Replacements in a minibinder against a Clostridium CarD family regulator

An aspartate sits in a loop of this target, just ahead of a strand whose edge is open to backbone pairing, with isoleucines and tyrosines close by. The target is a CarD family transcriptional regulator from Clostridium, possibly just one domain of it, and the binder was a 75-residue miniprotein. All structures were computed, and the effects on binding came from a model, with nothing measured at the bench.

Target sequence: MVINEQKVFVPNYGAGIMTKVEDSKSYDVNKKYVNIFILIDNINLYIPEDRLLDYRIRNITSKENLDKAFDIIKSKPQTIEKKWSKRYKKNNDKIKEGDFFQMCEVIRDLYYLKSKGTIPPGERRILDKVENMVGSEIALLLGIKIEAALGEIRKLGK

Starting binder: SKYLREEAKRFMRKVLKKYGLDEDPQAYYKYREKIMRDLEDFLAGFSEDARETLREKILQDLKDIVNGVYIDFGN

That aspartate is the target's D41. In the starting model, binder residues R5 and K9 reached its loop from the first helix. The binder's third helix ran past the target's D41, Y13, Y55, R125 and K129, and a short binder strand, Y70 to D72, paired with the target's N44 to Y46. Each mutant was compared with the parent, meaning the best design up to that point. Replacements always refer to the binder.

R5K, in the first helix, made predicted binding far weaker. The arginine had formed a salt bridge with the target's D41, packed against I40 and D41, and hydrogen-bonded to the I40 backbone. Lysine kept the I40 contacts but lost hold of D41. Positive charge alone was evidently insufficient, perhaps because the longer, forked arginine could reach both residues at once.

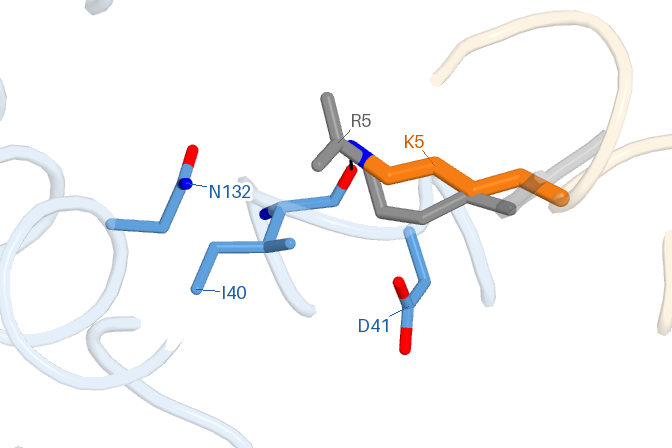
R5K with target I40, D41 and N132, showing the old side chain in gray, the new one in orange and target residues in blue. Each close-up shows one of several predicted models, with close polar atoms joined by dashes; the discussion ignores those that don't recur across predictions.

The K9N mutant, one turn along the helix, ranked far worse. Asparagine preserved the hydrogen bond to the target's D41 backbone but no longer lay against I43. The long hydrocarbon stem of lysine probably mattered as a cover for that isoleucine, although its charge was lost too.

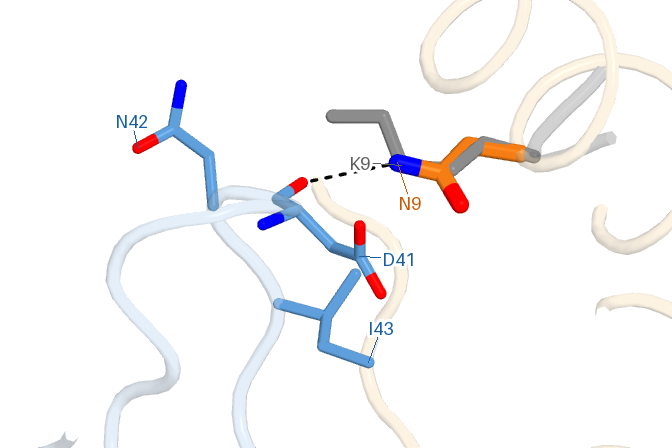
K9N beside target D41, N42 and I43.

With R5E, the binder was predicted to bind far worse. Glutamate still rested on the target's I40 and D41, but both the salt bridge and the backbone hydrogen bond disappeared. A carboxylate cannot donate to a carbonyl and would be expected to repel D41. Both replacements of R5 thus gave up the same salt bridge.

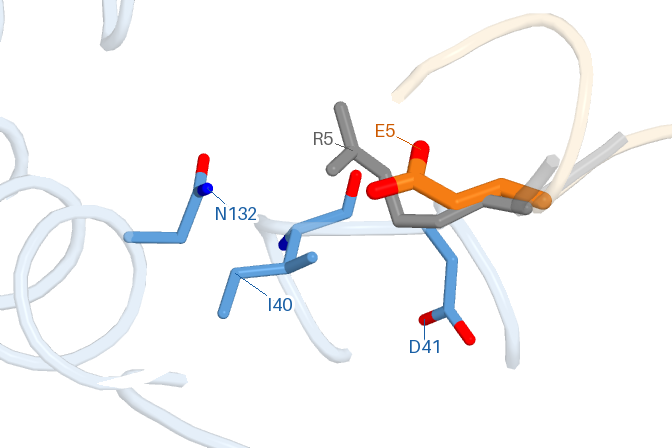
R5E with target I40, D41 and N132.

E52A, in the third helix, left predicted binding about the same. The glutamate had leaned on the target's R125 without forming a salt bridge, and alanine still touched it. The acid group apparently added little, so the parent was kept.

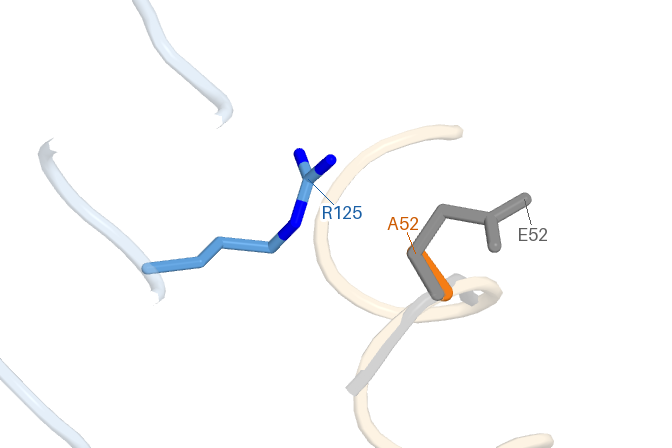
E52A next to target R125.

V69F, in the loop before the binder's strand, also ranked about level with the parent. Valine had packed against the target's I47 and Y55, and the ring extended this to Y13 and L45. Binder N67 gained a backbone hydrogen bond to Y55, but D64 let go of Y55 and Q60 lost its packing on Y13. The gains and losses may have cancelled, and valine stayed.

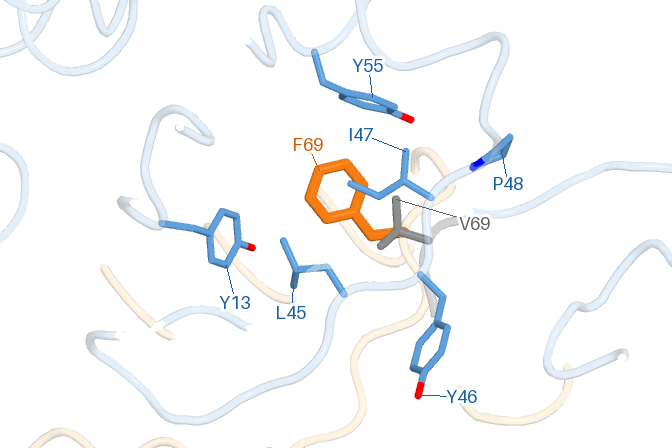
V69F among target Y13, L45, Y46, I47, P48 and Y55.

Predicted binding was stronger with F73Y, just past the binder's strand. Phenylalanine had only grazed the target's I43, whereas tyrosine settled against it. The added hydroxyl made no evident hydrogen bond to the target, so the benefit may have come from a better-seated ring. This mutant became the parent.

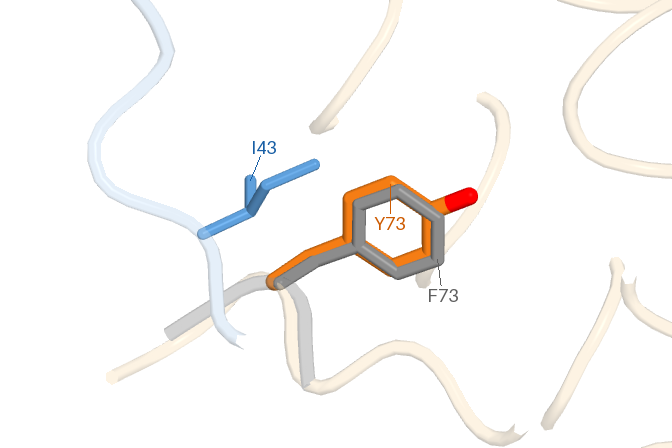
F73Y beside target I43.

Y70L, in the binder's strand, was expected to be a weaker binder than this new parent. Tyrosine had packed against the target's Y27 and Y46 while its backbone paired with Y46. Leucine retained all of that and also reached Y33, so the contacts offered no clear reason for the decline.

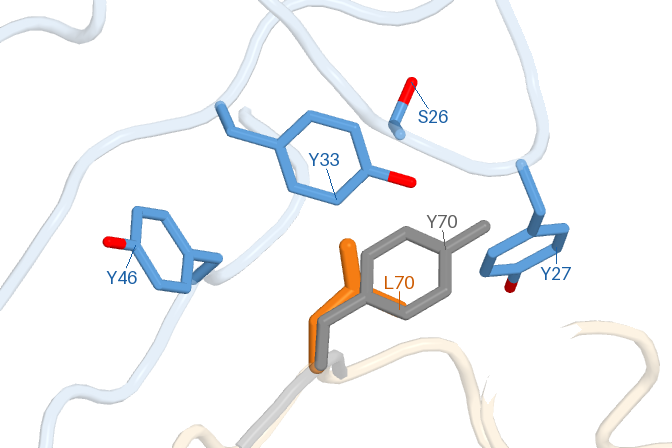
Y70L with target S26, Y27, Y33 and Y46.

The charge reversal K57E, in the third helix, ranked far worse. Lysine had formed a salt bridge with the target's D41, while glutamate found no stable partner. Binder R5 also lost its grip on I40, and E52 left R125. New packing by binder L4 on R125, and by D49 on P121 and R125, did not compensate. An acid facing D41 probably unsettled the neighboring contacts as well as removing the bridge.

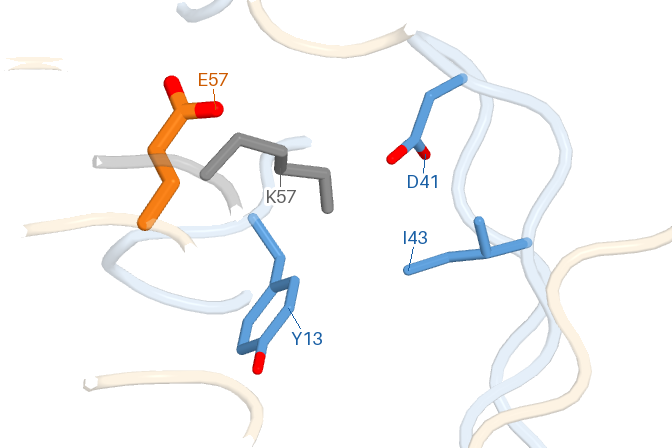
K57E with target Y13, D41 and I43.

For I71S, in the middle of the binder's strand, predicted binding was far weaker. Isoleucine had lain across the target's I43 and L45, but the small, polar serine only brushed N44 and L45. Binder R5 lost its I40 contacts and K9 its hydrogen bond to D41, though N67 gained packing on Y55. This suggested that the hydrophobic contact also helped hold the first helix against the target's loop.

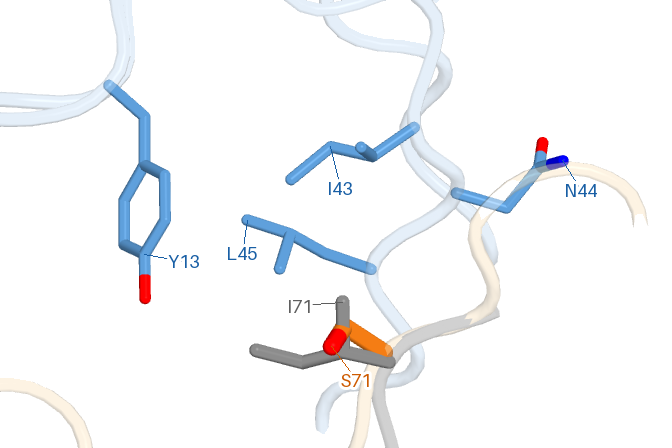
I71S facing target Y13, I43, N44 and L45.

N75Q, at the binder's C-terminus, made no appreciable difference to the ranking. Neither amide had a lasting contact with the target, so the extra methylene had little to act on. It was not carried forward.

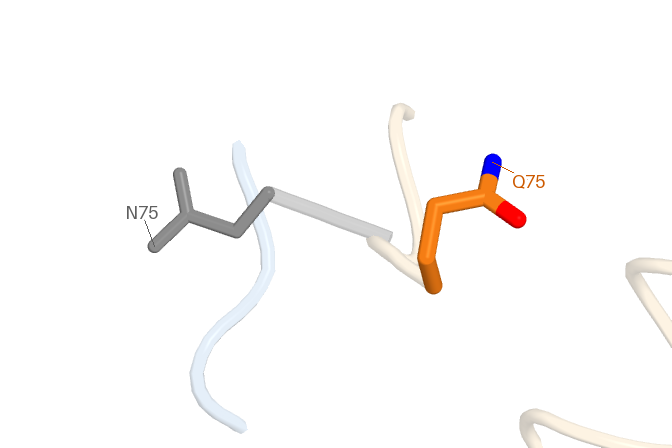
N75Q, with the old binder laid onto the new pose and no target residue close enough to be drawn.

The Y70K mutant was predicted to bind about as well as the parent. Lysine gave up the target's Y27 but kept the packing and backbone pairing with Y46, and added a hydrogen bond to the K25 backbone. That bond may have offset the lost packing. An aromatic ring was therefore dispensable in the model, though tyrosine was retained.

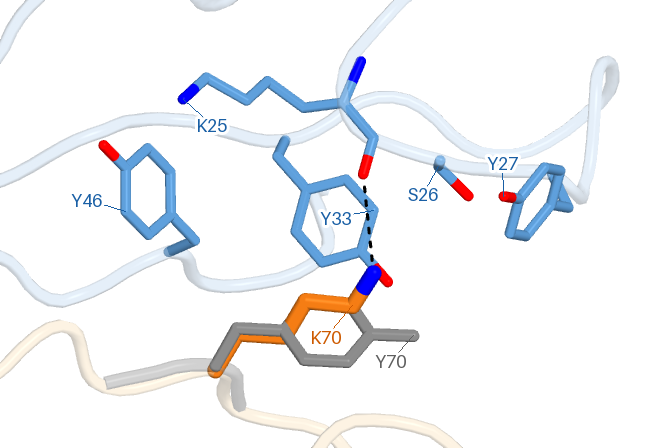
Y70K with target K25, S26, Y27, Y33 and Y46.

I71V ranked far worse, despite removing only one carbon. Valine still packed against the target's L45 but fell short of I43. Together with the serine result, this implied that the position needed enough length to span both residues, and that being hydrophobic and beta-branched did not suffice.

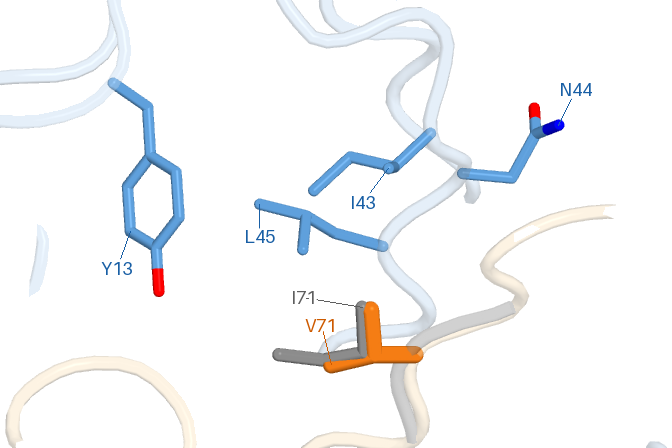
I71V facing target Y13, I43, N44 and L45.

Y70E gave weaker predicted binding. Like lysine, glutamate kept the contacts with the target's Y46, lost Y27 and found a hydrogen bond, this time to S26. The different outcomes might reflect a local preference for positive over negative charge, but the contacts did not establish that. Backbone pairing survived every replacement here and could not account for their order.

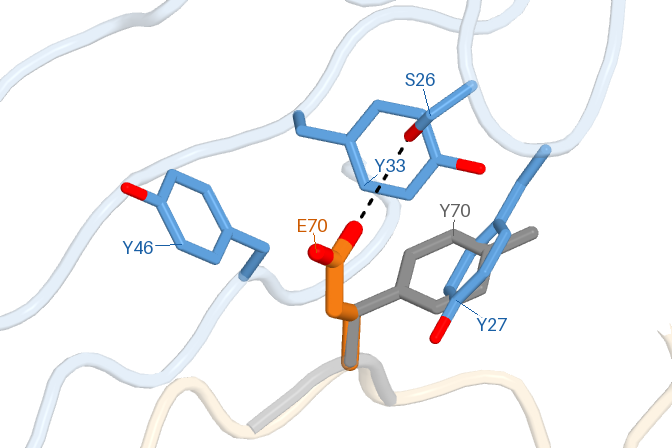
Y70E with target S26, Y27, Y33 and Y46.

Y73W was expected to be a far weaker binder. Tryptophan packed against the target's I43 as tyrosine had, and binder V69 picked up L45. However, binder K9 lost both I43 and the D41 backbone, and D61 lost its hydrogen bond to Y13. The larger ring may have crowded the other side chains gathered around I43.

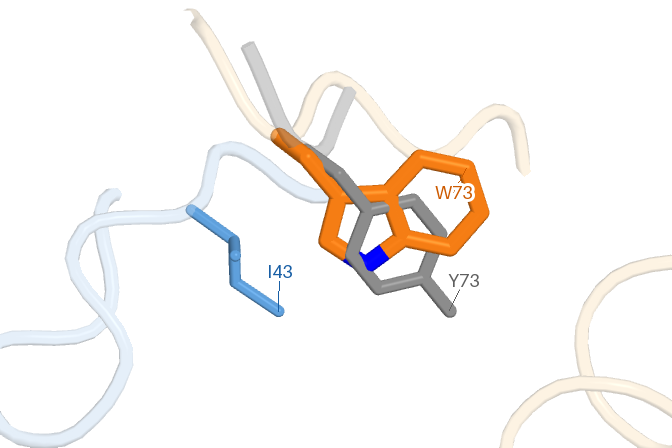
Y73W beside target I43.

The I71A mutant was predicted to bind far worse, and its pose shifted. Alanine made only glancing contact with the target's I43, N44 and L45, and binder R5 lost both I40 and its salt bridge to D41. Binder T53 now hydrogen-bonded to R125, and K63 met D54 and Y55, without making up the loss. Every smaller residue tried here had failed to cover I43, the likeliest common cause.

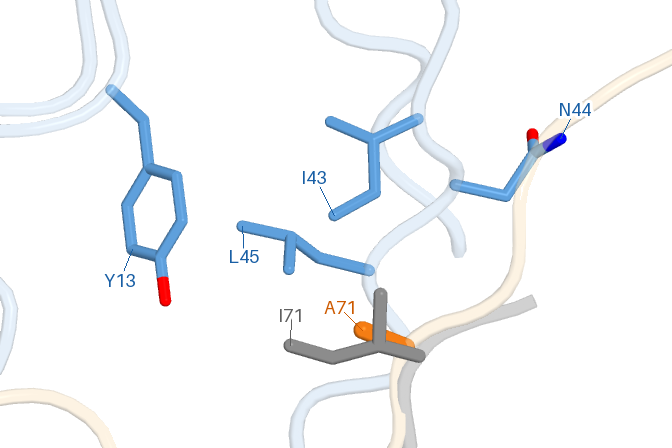
I71A facing target Y13, I43, N44 and L45.

Y73R ranked far worse and also moved the binder. Arginine still lay against the target's I43, but binder R5 lost its I40 contacts and D41 salt bridge, while D49 took up contacts with W84, Y88 and G122. As with tryptophan, touching I43 was not enough. Tyrosine seemed to fit there without disturbing the first helix, whereas a long cation may have been hard to accommodate near the binder's own basic residues.

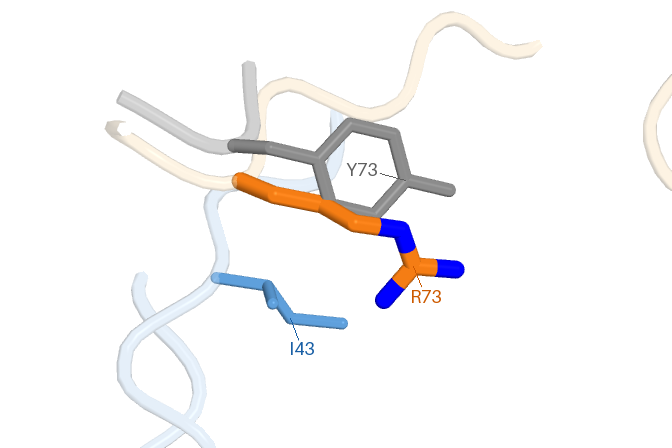
Y73R beside target I43.

D61W, in the third helix, made predicted binding stronger. Aspartate had offered a hydrogen bond to the target's Y13, and tryptophan exchanged it for packing across Y13, D41 and I43. Around it, binder K9 gained a hydrogen bond to the N42 backbone, Q60 gained one to the N12 backbone, and K57 packed against D41. The R5 salt bridge was lost, as was the packing of K9 and Y73 on I43. The indole probably took over the covering of I43, and removing an acid near D41 may also have helped. This replacement was kept.

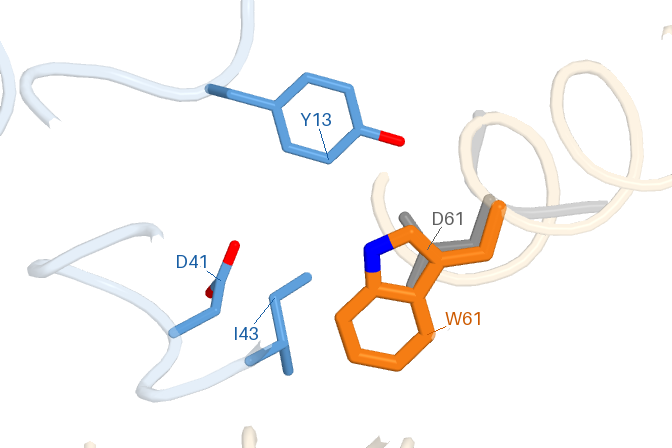
D61W with target Y13, D41 and I43.

The best design overall was F73Y/D61W, which ranked far better than the start and had a confidently predicted interface.

Final binder: SKYLREEAKRFMRKVLKKYGLDEDPQAYYKYREKIMRDLEDFLAGFSEDARETLREKILQWLKDIVNGVYIDYGN

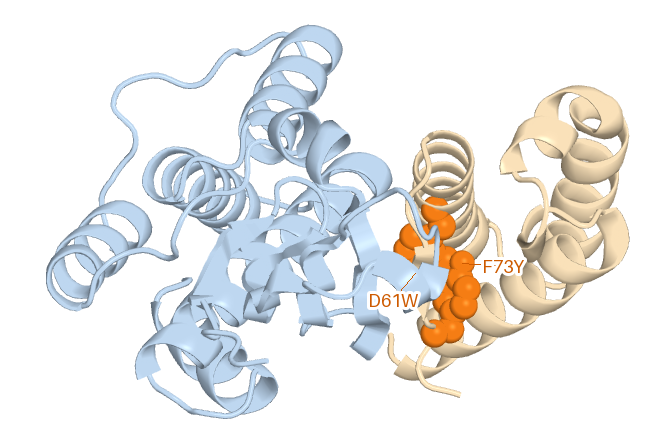
The whole final complex, with the target in pale blue, the binder in pale orange and side chains that differ from the start as orange spheres.

The predictions favor a binder that covers the target's hydrophobic patch at Y13, I43 and L45 while pairing with the strand from N44 to Y46. They favor isoleucine at binder position 71, spanning I43 and L45, and a large aromatic at 61, reaching from Y13 to I43. Tyrosine was the best residue tried at 73, although its direct packing on I43 was gone once W61 arrived.

Around the target's I40 and D41, the predictions favor long, basic hydrogen-bond donors: arginine at binder position 5 and lysine at 9 and 57. The K57 salt bridge persisted in the final model while that of R5 did not, so the value of a given contact appeared to depend on its neighbors. Binder Q60, D64, N67 and E56 also contacted the target, at N12, Y13, Y55, R51 and K129, but were never varied.

There was more freedom at binder positions 52, 69 and 75, and position 70 accepted lysine as well as tyrosine. The predictions argue against acids facing D41, shorter side chains at 5, 9 or 71, leucine or glutamate at 70, and tryptophan or arginine at 73.